Student: The target is a bacterial DinB family protein: MISKESAPAAWTTLMCELEDAQEHLTTLISEMSREVDYDEVNLRIDLGHVFAHLNRAWHLRDLAEDLDQEQWERAGQFPQDLDPV

The starting binder is a nanobody: QVQLQESGGGLVQPGSSLRLSCAASGFTFSDTVMHWVRQAPGKGPEWVSSISASGLSRNYATSVKGRFSISRDNPSKTLYLQMNSLRPEDSAVYYCAAYILDYISGRLELVFYRGQGTQVTVSS

Co-folded model of the target and the binder:
């Protein structure tokens, strides 16, 4: 489970993702309640933002430490190799 | 491709200020939580500060709180770190960084990205 003490960057990211999702959801509800012209395209986009934030939070939930030395060195290398799609 | 490019470092005296910038591309910057991480010679990386995608939530390590201010400009895809009251202990290479969900070998994975860094040296 993620820990503020052992993984402060990952923990902070998770908290920020949750806060961003909360803000998007609050705004979405307000706009739906207020705007006559709010449509399915608006909803798809706004919910998409909420889902993206929650999905990132889920993937952060069990990082034990932000970075070990090998992972830190690899993260800075350019370019990162990509597999064919 | 995710790209992060830091700039604005330099050699300054204690008590001075510097403003770091980070130009971002290759991902949706406006939806991404961003971080500053620093690494002093012979030490592991140290988290410095984070800012939420909207810019409304800003967080700092205890060692820099009150002296550093993180900000962002989403239209220009730029992250900033204003560093005031600099101390010799702040000397390090400073990196902007993010956790980004990316497809790796057909799987959606959370990948940590950082730039090449910008050197800050505070010397009396």
């Amino acid at each position: 489970m993620i820990s503020k003490e052992s993984a402060p960057a990952a923990w902070t990211t998770l908290m920020c993702e949750l806060e961003d999702a909360q803000e998007h959801l609050t705004t979405l509800i307000s706009e739906m309640s207020r705007e006559v012209d709010y449509d399915e395209v608006n909803l798809r986009i706004d919910l998409g933002h909420v889902f993206a934030h929650l999905n990132r939070a889920w993937h952060l939930r069990d990082l034990a430490e932000d970075l070990d030395q090998e992972q830190w060195e690899r993260a800075g290398q350019f370019p990162q190799d990509l597999d064919p799609v | 491709q995710v790209q992060l490019q830091e700039s604005g470092g330099g050699l300054v005296q204690p008590g001075s200020s510097l403003r770091l910038s980070c130009a971002a591309s290759g991902f949706t910057f406006s939806d991404t939580v961003m971080h500053w991480v620093r690494q002093a010679p012979g030490k592991g990386p140290e988290w410095v500060s984070s800012i939420s995608a909207s810019g409304l939530s800003r967080n700092y390590a205890t060692s820099v709180k009150g002296r550093f201010s993180i900000s962002r400009d989403n239209p220009s895809k730029t992250l900033y770190l204003q560093m005031n009251s600099l101390r010799p202990e702040d000397s390090a290479v400073y990196y902007c960084a993010a956790y980004i969900l990316d497809y790796i070998s057909g799987r959606l994975e959370l990948v940590f990205y950082r730039g090449q860094g910008t050197q800050v040296t505070v010397s009396s």

How does it sit?

Tutor: Every structure and outcome here is a prediction, with no measured affinity behind it. Numbering is sequential along each chain, not an antibody scheme.

The binder's CDR1 and CDR2 loops lie along the target's helical stretch from T12 to E23, while binder D31 reaches target H49 and R56. In CDR3, L101 and L110 rest against target H59 and its neighbours. The binder's framework residues V37, Q39, P45, Y95 and R114, together with F112, gather around target W72.

We call the running best the template, and each trial is made from it and compared with it.

Student: Is the binder predicted to bind better with V33→H in CDR1?

Tutor: No, worse. Valine sits against target T13, C16 and E17, whereas histidine cannot be placed with confidence. Its larger, polar ring may fit poorly against that helix. Valine stays.

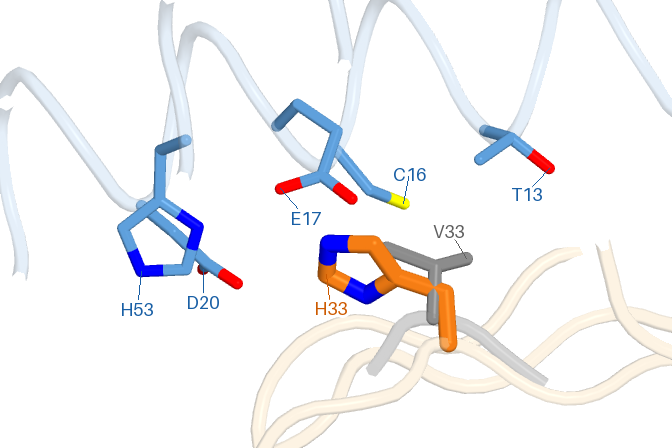
V33→H near target T13, C16 and E17, with the old side chain gray, the new one orange and target residues blue. Here and below, any dashes link polar atoms that lie close in one sampled model; some don't hold up in repeat predictions, and the text doesn't count them.

Student: Does L108→Y in CDR3 leave predicted affinity intact?

Tutor: Yes, it is about the same. Leucine only grazes target N55 and H59, and tyrosine grazes H59. A backbone hydrogen bond appears between binder R114 and target A75, without evident benefit. The template is unchanged.

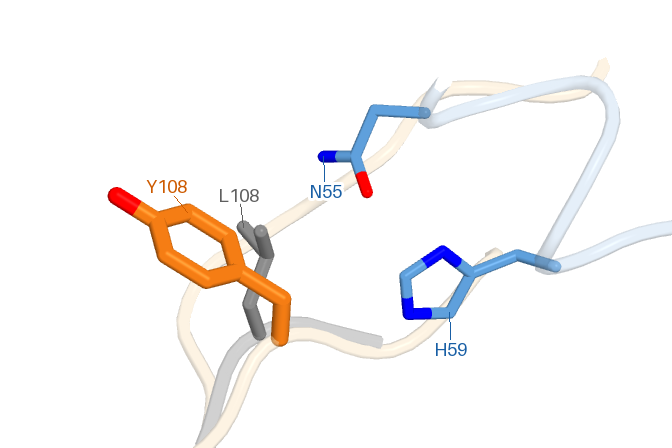
L108→Y beside target N55 and H59.

Student: In the model, does L101→D in CDR3 tighten or loosen the complex?

Tutor: Neither; modelled binding is about the same. Packing against target N55, R56 and H59 gives way to a salt bridge with R56. The charge pair may just repay the lost packing. Leucine stays.

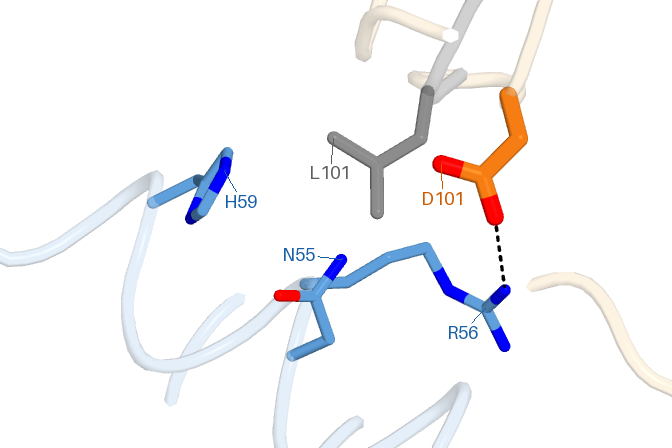
L101→D beside target N55, R56 and H59.

Student: Does computed binding rise after D102→G and L108→Y together, both in CDR3?

Tutor: Yes, it rises greatly, and this becomes the template. The pose shifts. Aspartate has no stable target contact, while glycine lightly brushes the target's terminal loop, L82 to V85. Binder Y108 now hydrogen-bonds to target N55 and lies against N55, H59 and V85. Binder V2 and F27 reach target P84, though binder D31 loses its hydrogen bonds to target H49 and R56.

Since tyrosine alone is neutral, the gain seems to need glycine, by itself or in partnership. Its flexibility, or the removal of a charge near target D83, may let CDR3 settle against the loop.

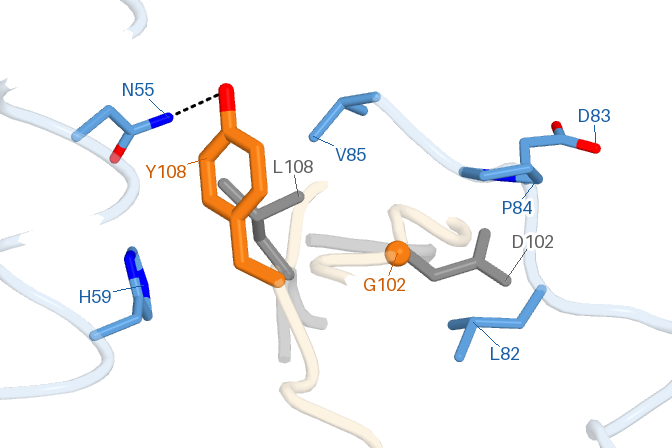
D102→G and L108→Y with target N55, H59 and L82 to V85.

Student: What verdict would you give G102→R with E109→S, both in CDR3?

Tutor: Very unfavourable; predicted binding goes far down. Arginine only skims target L82, and serine loses glutamate's packing on that residue. Binder V2 and F27 also leave target P84. Either replacement could be responsible, and neither is kept.

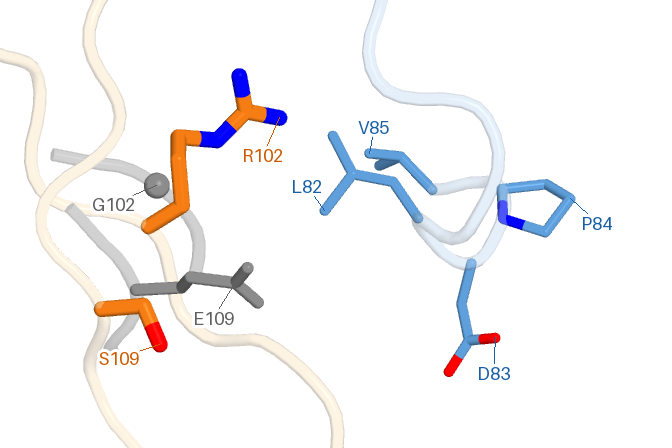
G102→R and E109→S beside target L82 to V85.

Student: Is binding expected to be better with G102→L and Y108→E?

Tutor: No, worse, so the template stands. Leucine meets target P84, and glutamate hydrogen-bonds to target N55 and H59, but the tyrosine ring's packing is gone. Polar bonds may not make up for it, although the two replacements cannot be judged separately.

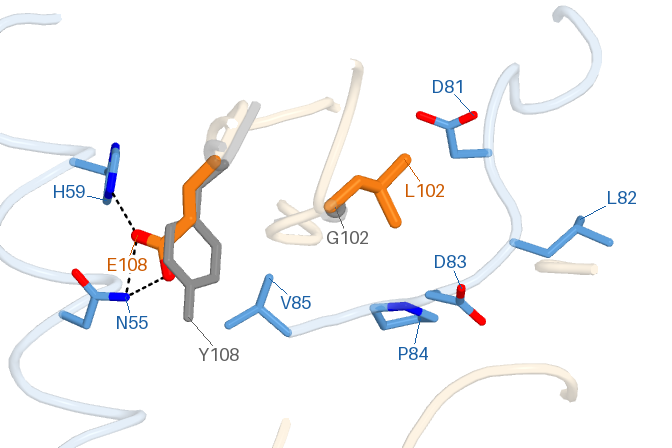
G102→L and Y108→E with target N55, H59, P84 and V85.

Student: Does computed affinity survive I104→L in CDR3?

Tutor: Yes, it is essentially intact. Both side chains rest on target D81 and L82, as seems reasonable for hydrophobic residues of equal size. The template keeps isoleucine.

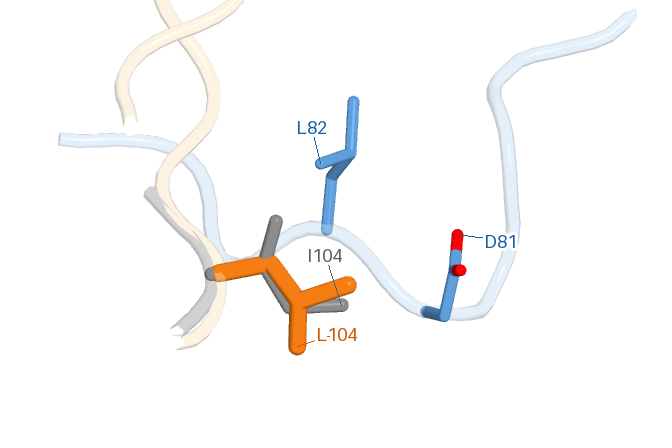
I104→L beside target D81 and L82.

Student: Does G102→Y tighten or loosen the modelled complex?

Tutor: It loosens it. Tyrosine makes fuller contact than glycine, against target F78, L82, D83 and P84. However, binder V2 and I100 lose target F78, and binder F27 loses P84. The ring may gain its contacts at its neighbours' expense. Glycine stays.

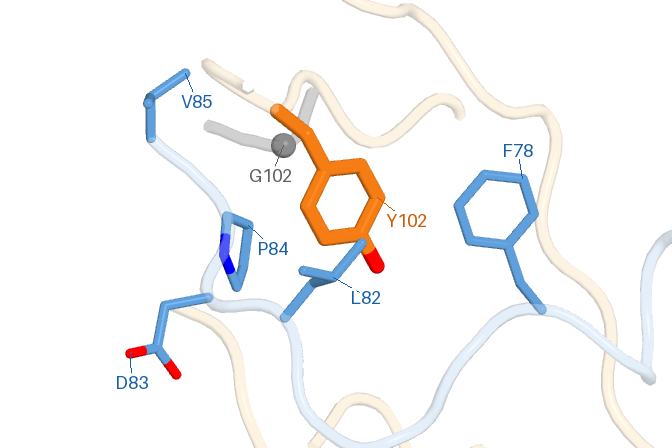
G102→Y among target F78 and L82 to V85.

Student: Does predicted binding rise after G102→V?

Tutor: No, it falls steeply, and glycine again stays. Valine brushes the same loop residues, but binder Y99 loses target A9 and D66, while some starting contacts return. With both valine and tyrosine faring worse, this position may need a backbone shape or close approach that glycine best allows.

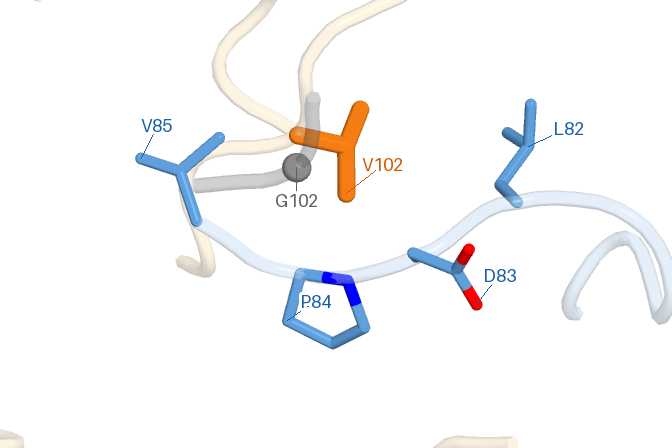
G102→V beside target L82 to V85.

Student: What is the verdict on Y108→H with Y113→W, both in CDR3?

Tutor: Unfavourable; computed binding goes down. Histidine loses the hydrogen bond to target N55 and only grazes tyrosine's partners. Tryptophan retains target Q77 and F78 but loses G76. Thinner contact at either site could explain the drop, and both replacements are discarded.

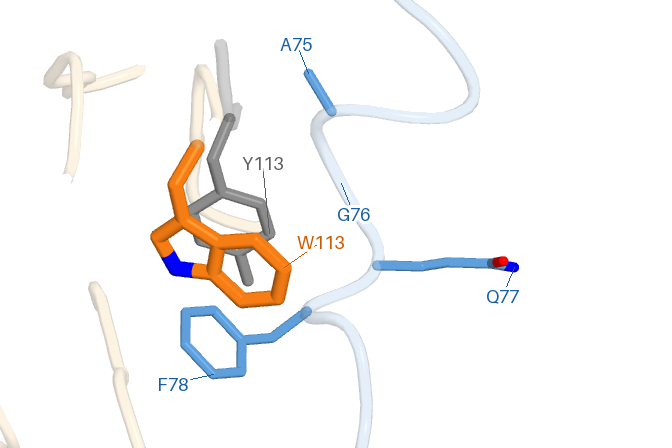
Y113→W beside target G76, Q77 and F78.

Student: Does the binder bind better in the model with Y108→P?

Tutor: No, worse. Proline keeps contact with target H59 but gives up N55 and V85, and it also constrains the backbone. This single replacement suggests that tyrosine contributes in the shifted pose, and the template retains it.

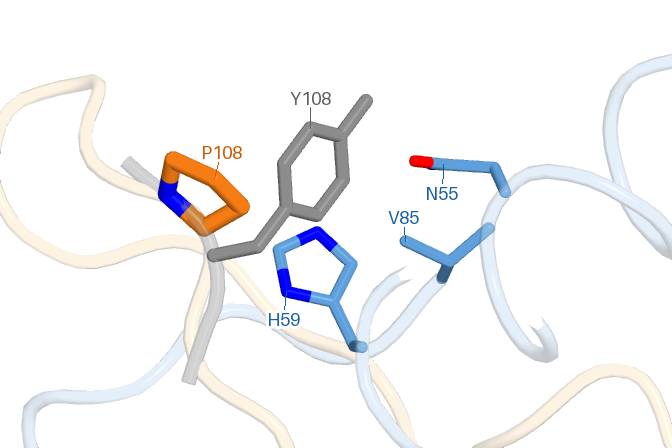
Y108→P beside target N55, H59 and V85.

Student: Do Y108→E and F112→L, also in CDR3, leave predicted affinity intact?

Tutor: No, it drops sharply. Glutamate again offers hydrogen bonds to target N55 and H59 without the ring's packing. Phenylalanine lies on target D66 and W72, whereas leucine meets Q71, W72 and A75. Losing two aromatic rings may be costly, but their shares are unresolved. Neither replacement carries forward.

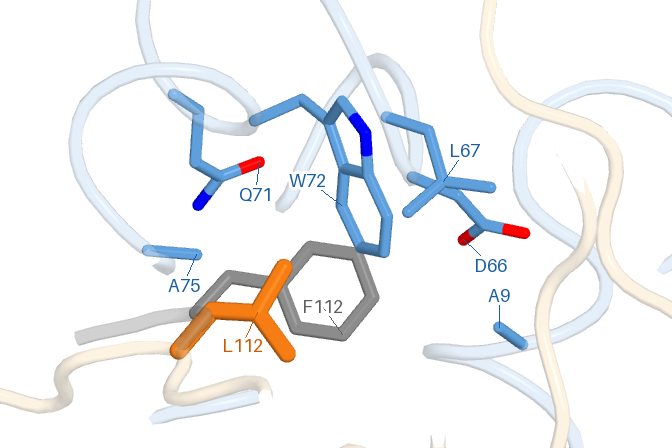
F112→L near target D66, Q71, W72 and A75.

Student: Does S50→L in CDR2 tighten or loosen the modelled complex?

Tutor: It tightens it greatly, giving a new template. Both residues touch target T12, but leucine offers more nonpolar surface, which may suit threonine's methyl group. Elsewhere, binder D31 regains its hydrogen bond to target H49 and packs against H49 and H53, while a few contacts go, including binder F27 with target P84. The benefit may come partly from this resettling.

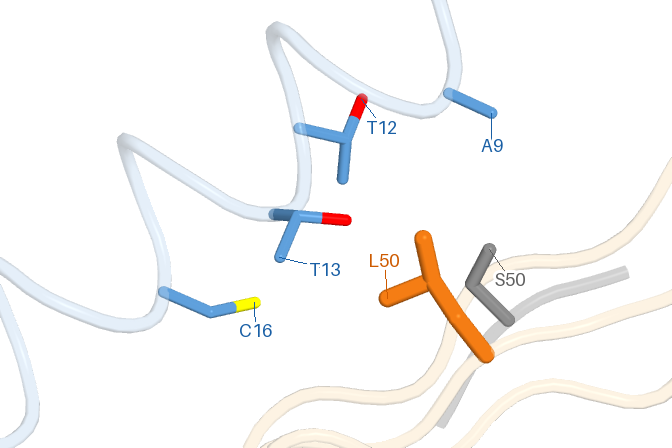
S50→L near target A9, T12, T13 and C16.

Student: Does computed binding rise after Y103→N in CDR3?

Tutor: No, it stays flat. Either residue forms a hydrogen bond with target D83 from backbone to backbone, so the side chain probably matters little. Tyrosine stays.

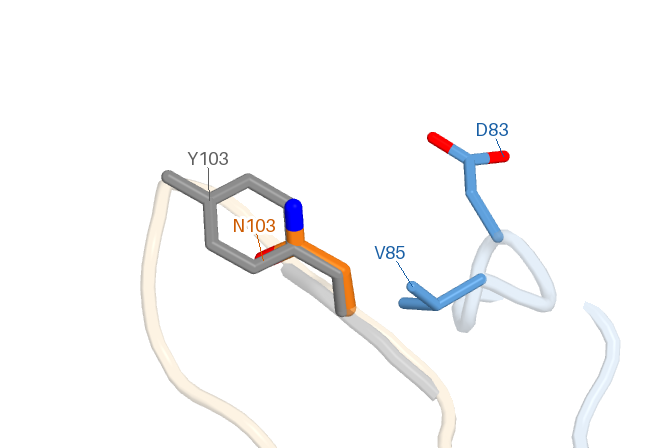
Y103→N beside target D83 and V85.

Student: How would you judge I104→L with L110→F, both in CDR3?

Tutor: Very unfavourable; predicted binding falls far, and the template holds. Position 104 still meets target D81 and L82, and position 110 still meets H59 and L60. Binder D31 loses its packing against target H49, but the contacts hardly explain so large a fall. Phenylalanine is the likelier cause, since I104→L alone is neutral, albeit on the previous template.

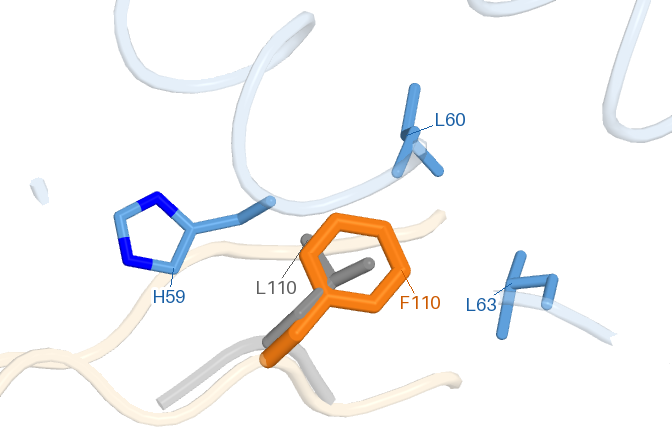
L110→F near target H59, L60 and L63.

Student: Is binding predicted to be better with Y99→I in CDR3?

Tutor: No, far worse. Tyrosine spans target L60 and L63, while isoleucine reaches only L60. Binder L110 picks up L63, yet that apparently cannot substitute for the long aromatic side chain. Tyrosine is retained.

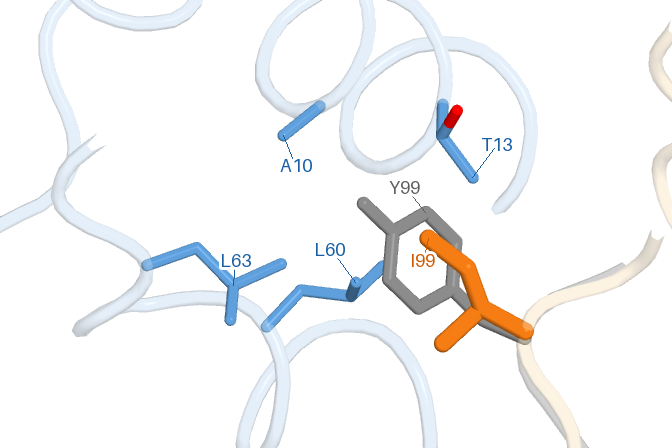
Y99→I near target L60 and L63.

Student: Does I104→W leave modelled affinity intact?

Tutor: Yes, it is about the same. Tryptophan only skims target D81 and L82, where isoleucine packs, and binder I100 gains contact with target P84. These changes may cancel, or the position may simply be tolerant. Isoleucine stays.

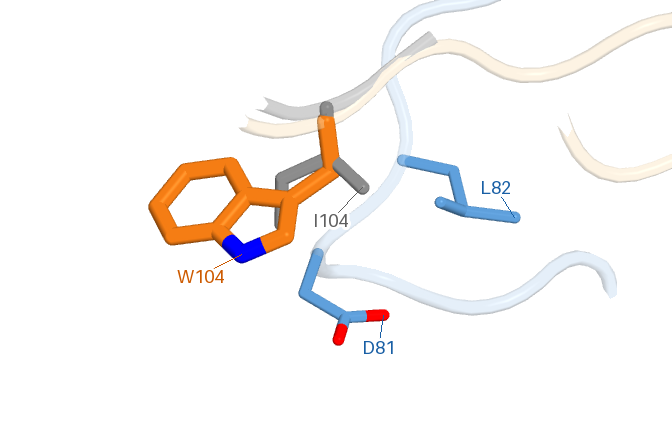
I104→W beside target D81 and L82.

Student: Which design is best overall?

Tutor: The one carrying S50→L, D102→G and L108→Y, predicted to bind far better than the start, with a confidently modelled interface: QVQLQESGGGLVQPGSSLRLSCAASGFTFSDTVMHWVRQAPGKGPEWVSLISASGLSRNYATSVKGRFSISRDNPSKTLYLQMNSLRPEDSAVYYCAAYILGYISGRYELVFYRGQGTQVTVSS

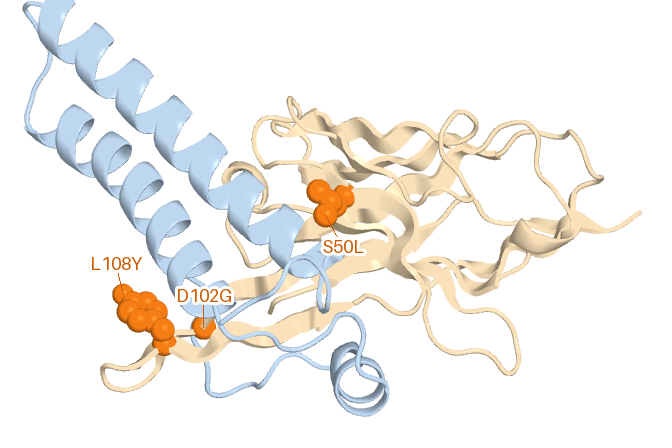
The whole final complex, with the target pale blue, the binder pale orange and side chains that differ from the start as orange spheres.

Student: What does this target want from a binder?

Tutor: The predictions favour a binder that covers the helices and also engages the terminal loop. Binder V37, P45, Y95 and F112 give target W72 hydrophobic surroundings, although none is tested alone. Binder D31 hydrogen-bonds to target H49, and the backbones of binder L101 and Y103 pair with target V85 and D83.

For side chains, they favour leucine at 50 against target T12, compact valine at 33, tyrosine at 99 across target L60 and L63, and glycine at 102 together with tyrosine at 108, which lies on target N55, H59 and V85. Binder positions 103 and 104 tolerate the single replacements tried.

They argue against adding a side chain at 102, even one that makes more contact, and against giving up tyrosine at 99 or 108. More tentatively, since the evidence comes from paired replacements, they favour leaving binder E109, L110, F112 and Y113 as they are.